Mutations in a nanobody designed against a MarR family regulator from Agreia

The target is a DNA-binding transcriptional regulator of the MarR family from Agreia, possibly a single domain of it: MTENWLTPAEAGLWRQWVDVQWKLERRLGEQLRPFGLTHGEYAILSILEANGPTGCRMTRLGELTQNPKTRLTQQVRRLEQAHLVSRAAVEEDARGVRVVLTDEGRRVLAAAAPGHSHVVRELVVGHIGEEDARVFARVLRDIENRLDAQGQAAGS

The starting binder is a nanobody, numbered sequentially along its chain: QVQLVESGGGLVQTGDSLRLSCAASGRTSKLYELGWFRQAPGKERELVAAIDLYFAFTYYADFAKGRFTISRDNAKNMLYLRMSSLKPEDTAVYYCAATKEAVVFFEDREYQYWGQGTQVTVSS

Predicted structure:
């Protein structure tokens, strides 16, 4: 007995979405491998750069990366062992910990970023015409809004 | 909600430098994108620079490239715009802007929260 939970078109789109996501993640990882970074680690370095010289609290990193605390702690520990980040105390909260880019972390990020941007441009965003980009952005925003609404309800 | 307050504007001479600051307060934990816009008399408000919290990407309008630097101090909830080599054409009201959604086109309608603006005047 077969249940029709998705229409054929819906199933095709979902399958395509999943396949594209896997292929893209692999290519992003391949570009970052010479720099000793996973894509998740690159994202952490990028977020830290965006947050300035005082860095970012661990709880905020968890929110921005969508990572469980356990996974985030492991990623930060590895980056610290590689001397790409360090930890600093929070002046207003002695129990709070901030993660800060080191000079080496900043150097590695700067070296990796152009190639990373090139991959994203060449494989995804650089070939989308303006009309299609506006449609794509609208669809993604609608999905994001539904995810955020369900996340708030589920998180209690 | 989110409140944004700009400071650091003023009257300067051609070639001078100036740093604008934007203090963010309220429910800032959900912000994704921050930016600076400007509006000269009789012109539409236009992007100056923006910063992405996920990938450390910064974006600069063509007129700002090489002269302006956007930065953020998340611990202090501050956004900065360092402007150098200022020209009379840079005279405008400068606005800090923020949104809880990803910004794709850097259009002012994509930003949900706005400061009141700070005037920058560059004399020849």
């Amino acid at each position: 007995m077969t249940e029709n939970w998705l229409t054929p078109a819906e199933a095709g789109l979902w399958r395509q979405w999943v396949d594209v996501q896997w292929k893209l993640e692999r290519r992003l990882g391949e570009q970052l491998r010479p720099f000793g970074l996973t894509h998740g680690e690159y994202a952490i370095l990028s977020i830290l750069e965006a947050n300035g010289p005082t860095g970012c609290r661990m709880t905020r990193l968890g929110e921005l990366t969508q990572n469980p605390k356990t996974r985030l702690t492991q990623q930060v520990r590895r980056l610290e062992q590689a001397h790409l980040v360090s930890r600093a105390a929070v002046e207003e909260d002695a129990r709070g910990v901030r993660v800060v880019l080191t000079d080496e972390g900043r150097r590695v990020l700067a070296a990796a970023a152009p190639g990373h941007s090139h991959v994203v441009r060449e494989l995804v965003v650089g070939h989308i015409g303006e009309e299609d980009a506006r449609v794509f952005a609208r669809v993604l925003r609608d999905i994001e809004n539904r995810l955020d609404a369900q996340g708030q309800a589920a998180g209690s | 909600q989110v409140q944004l307050v700009e400071s650091g504007g003023g009257l300067v001479q051609t070639g001078d430098s100036l740093r604008l600051s934007c203090a963010a307060s309220g429910r800032t934990s959900k912000l994704y994108e921050l930016g600076w816009f400007r509006q000269a008399p009789g012109k539409e408000r236009e992007l100056v620079a923006a910063i992405d919290l996920y990938f450390a990407f910064t974006y600069y309008a063509d007129f700002a490239k090489g002269r302006f630097t956007i930065s953020r101090d998340n611990a202090k909830n501050m956004l900065y715009l360092r402007m150098s080599s200022l020209k009379p054409e840079d005279t405008a009201v400068y606005y800090c802007a923020a949104t809880k959604e990803a910004v794709v086109f850097f259009e002012d309608r994509e930003y949900q929260y706005w400061g009141q603006g700070t005037q920058v005047t560059v004399s020849s």

All structures and effects described here come from computational prediction, and none has been confirmed by experiment.

Step 1 mutates lysine 30 to arginine in CDR1 of the starting design, which is the first reference. The lysine only grazes target Arg60. The mutation appears to have essentially no effect on predicted binding. Arginine brushes target Arg60 and Asp148, so it probably just replaces one loosely engaged positive side chain with another. It is not kept.

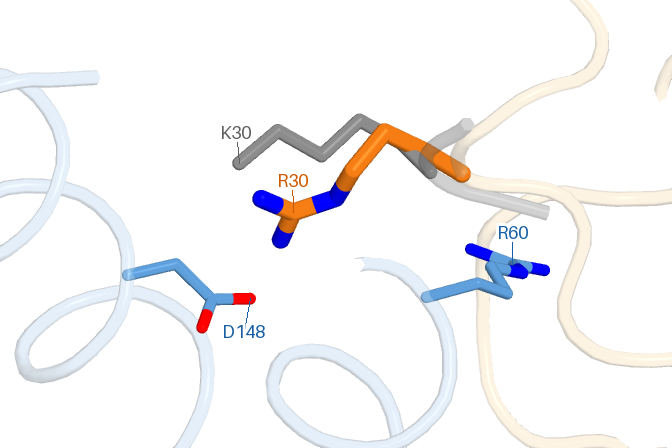
Lysine 30 to arginine near target Arg60 and Asp148, with the old side chain in gray, the new one in orange and target residues in blue. In every panel, a dashed line is a polar contact in that particular model; the text follows the consensus of the predictions, so the two can differ.

Step 2 changes tyrosine 54 to leucine in CDR2, where the tyrosine lies against the helical target residues Ile47 and Leu64. Predicted binding after this mutation is about the same. Leucine reaches both residues, and binder Arg72 gains a hydrogen bond to the backbone of target Ala50. This greasy patch seems not to require an aromatic ring or a hydroxyl. The reference retains Tyr54.

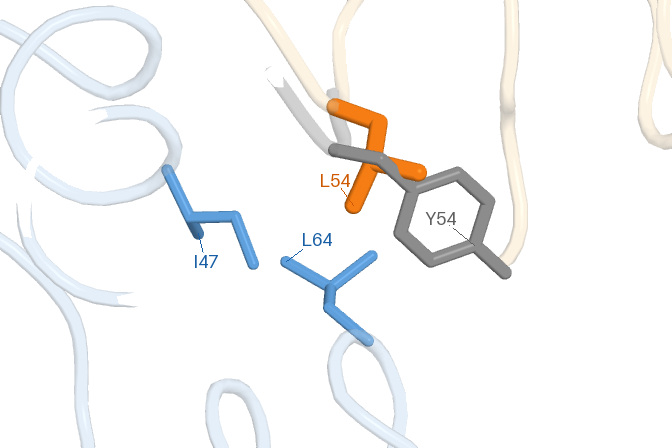
Tyrosine 54 to leucine, with target Ile47 and Leu64.

Step 3 takes phenylalanine 57 to lysine, also in CDR2. The phenylalanine makes only glancing contact with target Ser117. The short version for this mutation: likely much worse binding. No reliable complex is obtained, and Phe57 stays. So faint a contact does not explain the loss, although the ring may help support the binder's own loop.

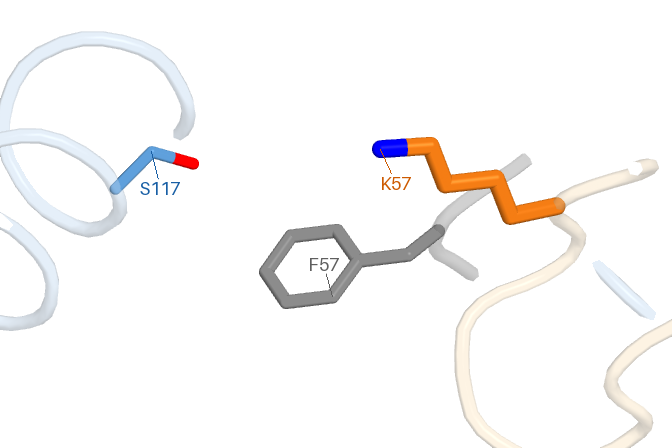
Phenylalanine 57 to lysine, with target Ser117.

Step 4 mutates tyrosine 54 to isoleucine, again at the position resting on target Ile47 and Leu64. For this variant, the interface is predicted to bind much as the reference does. Isoleucine keeps the contact with Ile47 but not with Leu64, suggesting that partial hydrophobic coverage of the patch is enough. The mutation is not adopted.

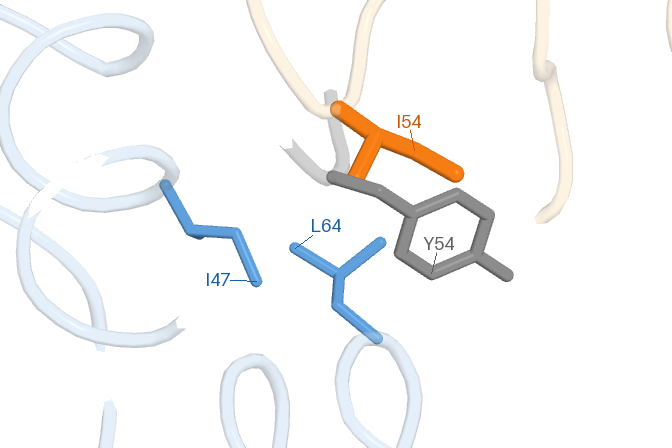
Tyrosine 54 to isoleucine, with target Ile47 and Leu64.

Step 5 changes alanine 56 to valine in CDR2, where the alanine's methyl group sits against Ala50 on a target helix. Binding-wise, the variant is predicted to be severely impaired, and it cannot be placed on the target with confidence. Valine branches right next to the backbone, which may suit neither this close approach nor the shape of the loop. It is discarded.

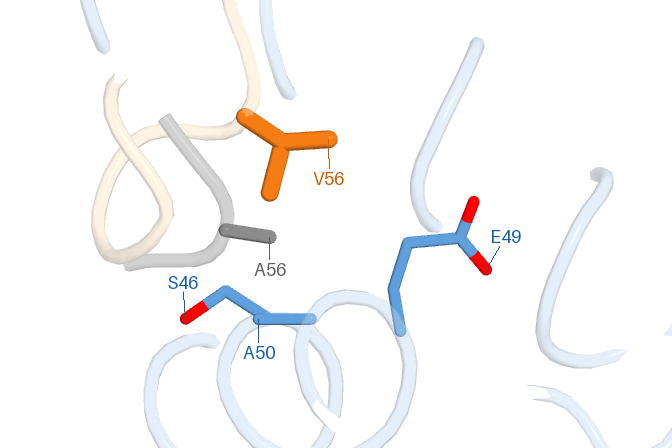
Alanine 56 to valine, with target Ser46, Glu49 and Ala50.

Step 6 takes glutamate 101 to tyrosine in CDR3. The glutamate lies along target Arg141 and forms a salt bridge with it. The mutation appears to improve predicted binding, and the variant becomes the reference. Tyrosine packs against target Arg141 and Glu144 and hydrogen-bonds to Asn145, while binder Val104 loses its contact with target Ala137. A ring can cover the aliphatic stems of long charged side chains, and this broader contact with the helix probably outweighs an exposed salt bridge.

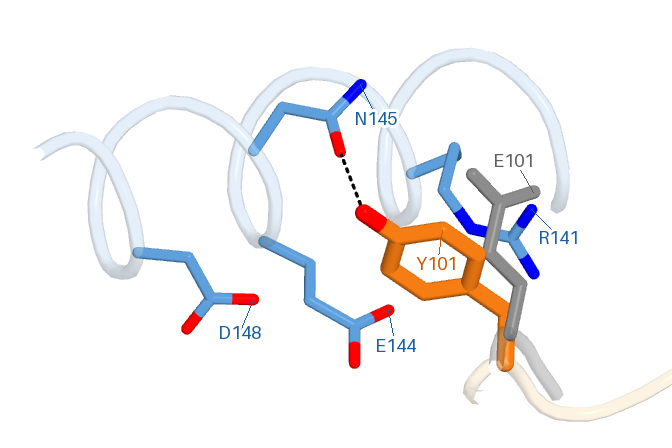
Glutamate 101 to tyrosine, with target Arg141, Glu144, Asn145 and Asp148.

Step 7 repeats lysine 30 to arginine, now alongside Tyr101, with the lysine still just skimming target Arg60. Binding after the mutation is predicted to be about the same. Arginine also does no more than skim Arg60, so its larger charged group apparently finds no useful partner. Lys30 remains.

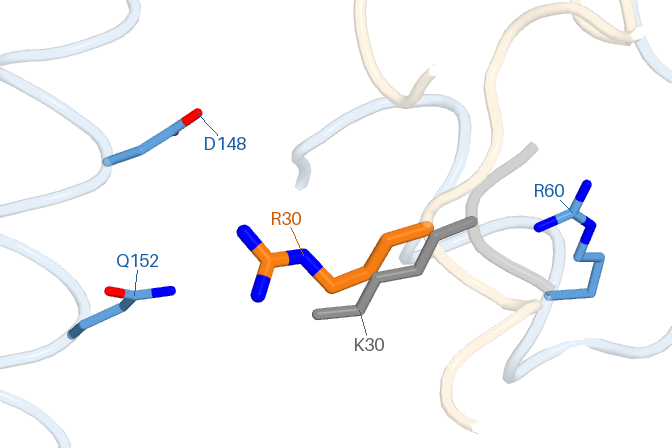
Lysine 30 to arginine, with target Arg60, Asp148 and Gln152.

Step 8 mutates tyrosine 101 to tryptophan, replacing the CDR3 residue that covers target Arg141 and Glu144 and bonds to Asn145. The short version: likely no change in binding. Tryptophan preserves the packing but loses the hydrogen bond, while binder Tyr32 gains one to target Gln66. Aromatic packing may therefore matter more here than the hydroxyl, though the new bond could be compensating. Tyr101 stays in the reference.

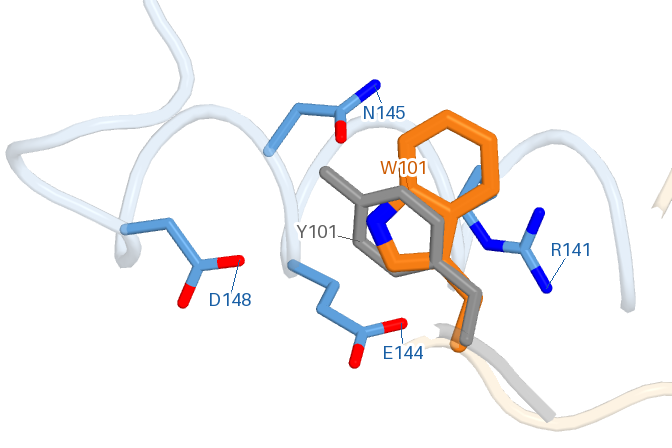
Tyrosine 101 to tryptophan, with target Arg141, Glu144, Asn145 and Asp148.

Step 9 changes alanine 56 to tyrosine, at the CDR2 position that meets target Ala50. For this variant, the modelled interface binds worse, and the alanine is retained. Tyrosine makes only marginal contact with target Ala50 and Asn51, probably because its ring cannot settle where the methyl group did. Since the smaller valine fares worse still, size alone does not account for the behavior of this position.

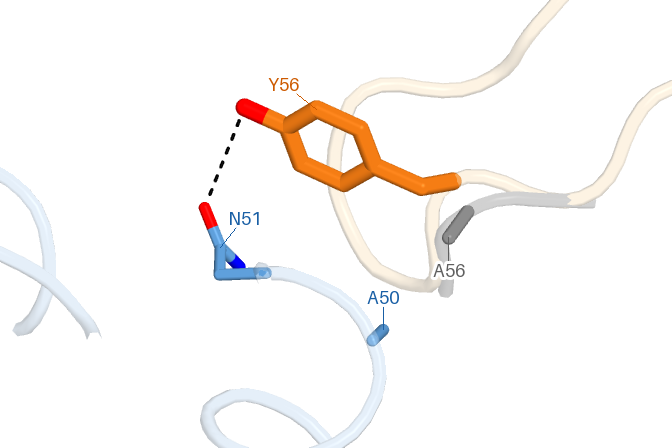
Alanine 56 to tyrosine, with target Ala50 and Asn51 and the old binder laid onto the new pose.

Step 10 takes alanine 56 to proline, once more replacing the methyl group against target Ala50. Binding-wise, the variant is predicted to be improved, and it becomes the reference. Proline packs against both Glu49 and Ala50 of the target. Its compact ring closes back onto the backbone, so it may add contact and steady the loop without projecting as valine or tyrosine would.

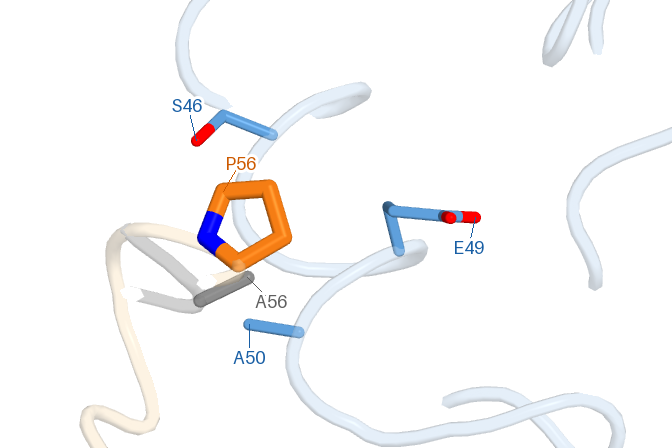
Alanine 56 to proline, with target Ser46, Glu49 and Ala50.

Step 11 combines leucine 53 to tryptophan, tyrosine 54 to isoleucine and phenylalanine 55 to tryptophan in CDR2. In the reference, the Leu53 backbone hydrogen-bonds to target Asn51. Tyr54 rests on target Ile47 and makes backbone hydrogen bonds with Ser46 and Ile47, and Phe55 lightly touches Ser46 and Ala50. Together the mutations appear to impair predicted binding severely, leaving no dependable pose, and all are dropped. The tryptophans may crowd a loop that runs close to the target helix. Isoleucine was tolerated alone, but before Pro56 was present, so no single cause can be assigned.

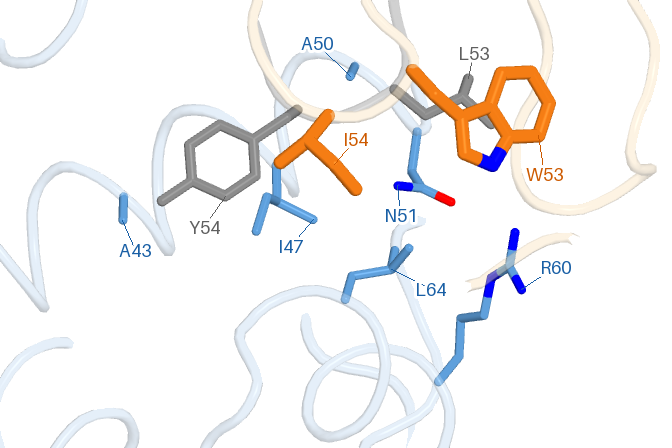
Tyrosine 54 to isoleucine and leucine 53 to tryptophan, with target Ala43, Ile47, Ala50, Asn51, Arg60 and Leu64.

Step 12 mutates phenylalanine 105 to tyrosine in CDR3, where the ring lies across the helical target residues Ala133, Arg134 and Ala137. Predicted binding after this mutation is far weaker, and no credible complex emerges. The alanines and the arginine stem offer a largely nonpolar seat, which may have neither room nor a partner for an added hydroxyl. Phe105 is kept.

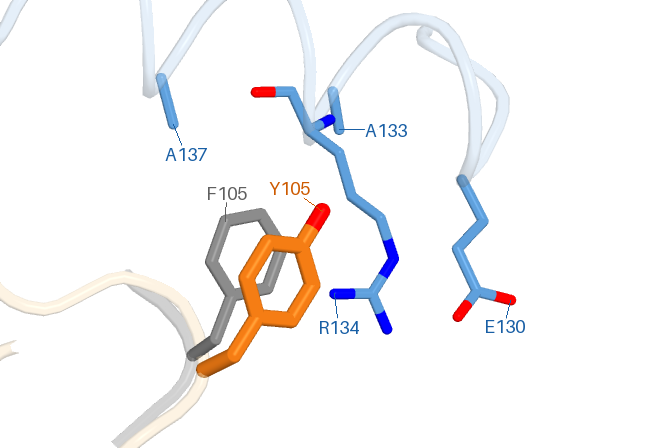
Phenylalanine 105 to tyrosine, with target Glu130, Ala133, Arg134 and Ala137.

Step 13 combines tyrosine 54 to glutamine, proline 56 to glycine and phenylalanine 105 to glycine. On the target, Tyr54 engages Ser46 and Ile47, Pro56 meets Glu49 and Ala50, and Phe105 covers Ala133, Arg134 and Ala137. The short version for the set: likely much worse binding. The variant has no trustworthy pose and is rejected. Nonpolar packing is stripped from both loops at once, and the glycines probably loosen them, but the individual effects cannot be separated.

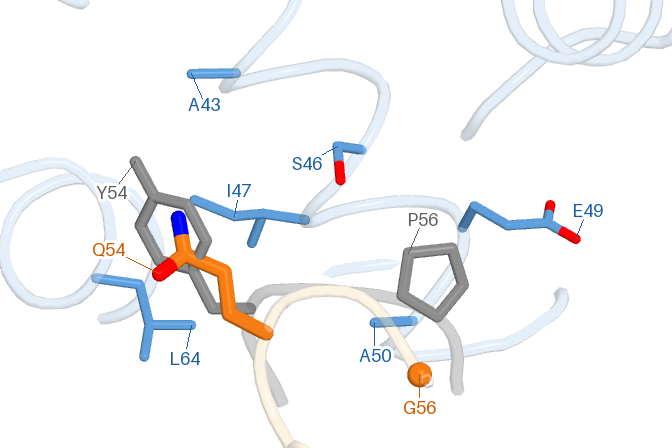
Tyrosine 54 to glutamine and proline 56 to glycine, with target Ala43, Ser46, Ile47, Glu49, Ala50 and Leu64.

Step 14 changes lysine 100 to phenylalanine in CDR3, where the lysine forms a salt bridge with target Asp148. For this variant, the interface is expected to bind no differently. Phenylalanine makes no consistent contact with the target, which suggests that the salt bridge contributes little, as is common for pairs exposed to water. The reference keeps Lys100.

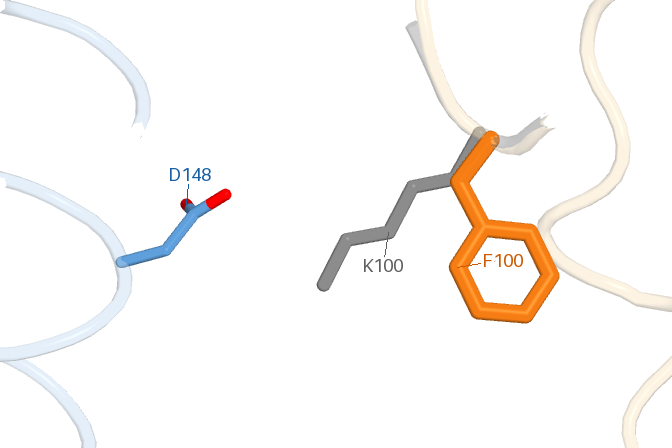
Lysine 100 to phenylalanine, with target Asp148.

Step 15 takes phenylalanine 105 to valine, removing the ring from target Ala133, Arg134 and Ala137. Binding-wise, the variant is predicted to be greatly impaired, and it is not retained. Valine touches target Glu130 and Arg134 but neither alanine. Elsewhere, binder Lys30, Leu31 and Leu53 lose their respective contacts with target Glu63, Arg60 and Asn51, while binder Tyr32, Asn74 and Tyr101 form new ones with target Glu144, Ala50 and Asn145. These scattered changes suggest that the whole binder shifts. Taken with the tyrosine result, the site seems to need a broad, flat, wholly nonpolar side chain.

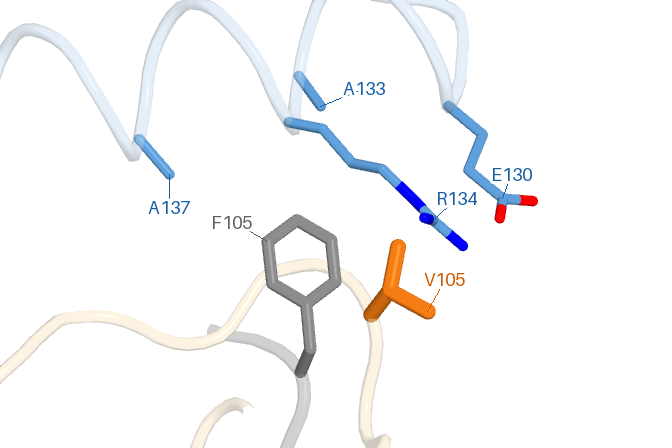
Phenylalanine 105 to valine, with target Glu130, Ala133, Arg134 and Ala137.

Step 16 combines lysine 30 to arginine in CDR1, phenylalanine 55 to tyrosine in CDR2 and arginine 109 to glutamate in CDR3. In this reference, Lys30 lies against target Glu63, Phe55 grazes target Ser46 and Ala50, and Arg109 sits near the like-charged target Arg134. The combination appears to improve predicted binding, and all three mutations enter the reference. Arg30 and Tyr55 make the same contacts as their predecessors, while Glu109 has no persistent target contact. Relief of repulsion near Arg134 is a plausible reason, especially as Arg30 alone was neutral in earlier references, but no variant isolates the source of the gain.

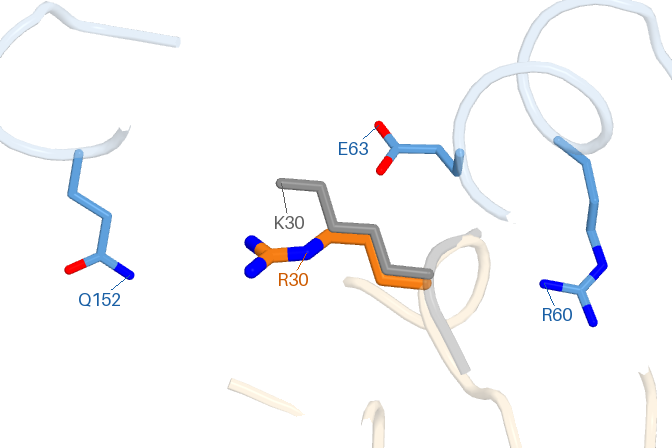
Lysine 30 to arginine, with target Arg60, Glu63 and Gln152.

Step 17 combines tyrosine 54 to valine in CDR2 with alanine 102 to tryptophan and glutamine 112 to aspartate in CDR3. Tyr54 packs on target Ile47 and Leu64 and has backbone hydrogen bonds with Ser46 and Ile47. The Ala102 backbone bonds to target Arg141, and Gln112 has no stable target contact. Predicted binding after these mutations is far weaker, and none is kept. Val54 retains only the packing on Ile47, Trp102 keeps the backbone bond without adding contact, and Asp112 does not engage the target. Binder Tyr55 and Arg72 gain contacts with target Ser46 and Ala50, but binder Arg30, Leu53 and Asn74 lose theirs with target Glu63, Asn51 and Gly55. CDR2 seems to be unseated, though the responsible mutation is unclear.

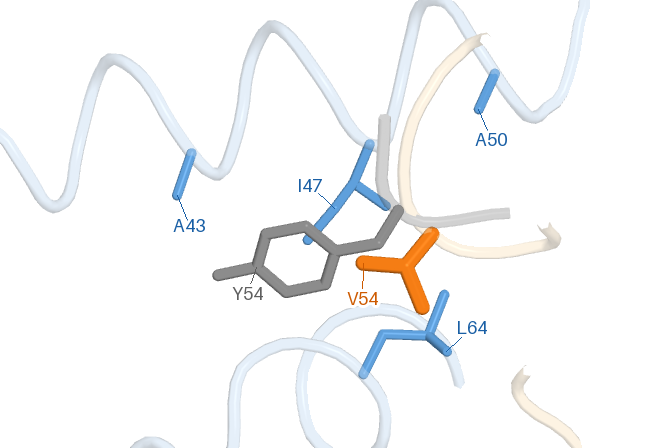
Tyrosine 54 to valine, with target Ala43, Ile47, Ala50 and Leu64.

The best design overall is the reference from step 16, which carries Arg30, Tyr55, Pro56, Tyr101 and Glu109. Its complex is modelled with confidence, and it is predicted to bind far better than the starting design.

Its sequence is: QVQLVESGGGLVQTGDSLRLSCAASGRTSRLYELGWFRQAPGKERELVAAIDLYYPFTYYADFAKGRFTISRDNAKNMLYLRMSSLKPEDTAVYYCAATKYAVVFFEDEEYQYWGQGTQVTVSS

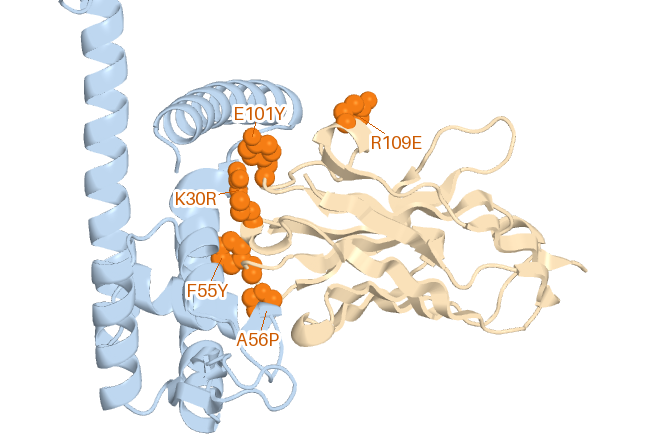
The whole final complex, with the target in pale blue, the binder in pale orange and the side chains that differ from the start as orange spheres.

The predictions favor a binder that engages two helical regions of this target. At the first, CDR2 lies close to target residues Ser46 through Asn51, held by backbone hydrogen bonds from binder Leu53 and Tyr54. Binder position 54 suits a sizeable hydrophobic side chain against target Ile47, with tyrosine, leucine and isoleucine performing alike. Position 56 does best with a compact proline against target Glu49 and Ala50. Nearby, the backbones of binder Ser29 and Leu31 bond to target Arg60, and framework Asn74 contacts target Asn51 and Gly55.

At the second region, the predictions favor phenylalanine at binder position 105 over target Ala133 and Arg134, and an aromatic residue at 101 over target Arg141 and Glu144, where tyrosine also bonds to Asn145 and Asp148. The binder's Ala102 backbone bond to Arg141 and its Glu107 salt bridge to Arg134 complete this surface, while the salt bridge from Lys100 seems dispensable.

The predictions disfavor valine or tyrosine at binder positions 56 and 105, and lysine in place of Phe57. Less certainly, because the evidence comes from combined mutations, they argue against tryptophans crowded into CDR2, glycines at the packing positions and a positive charge at position 109 beside target Arg134.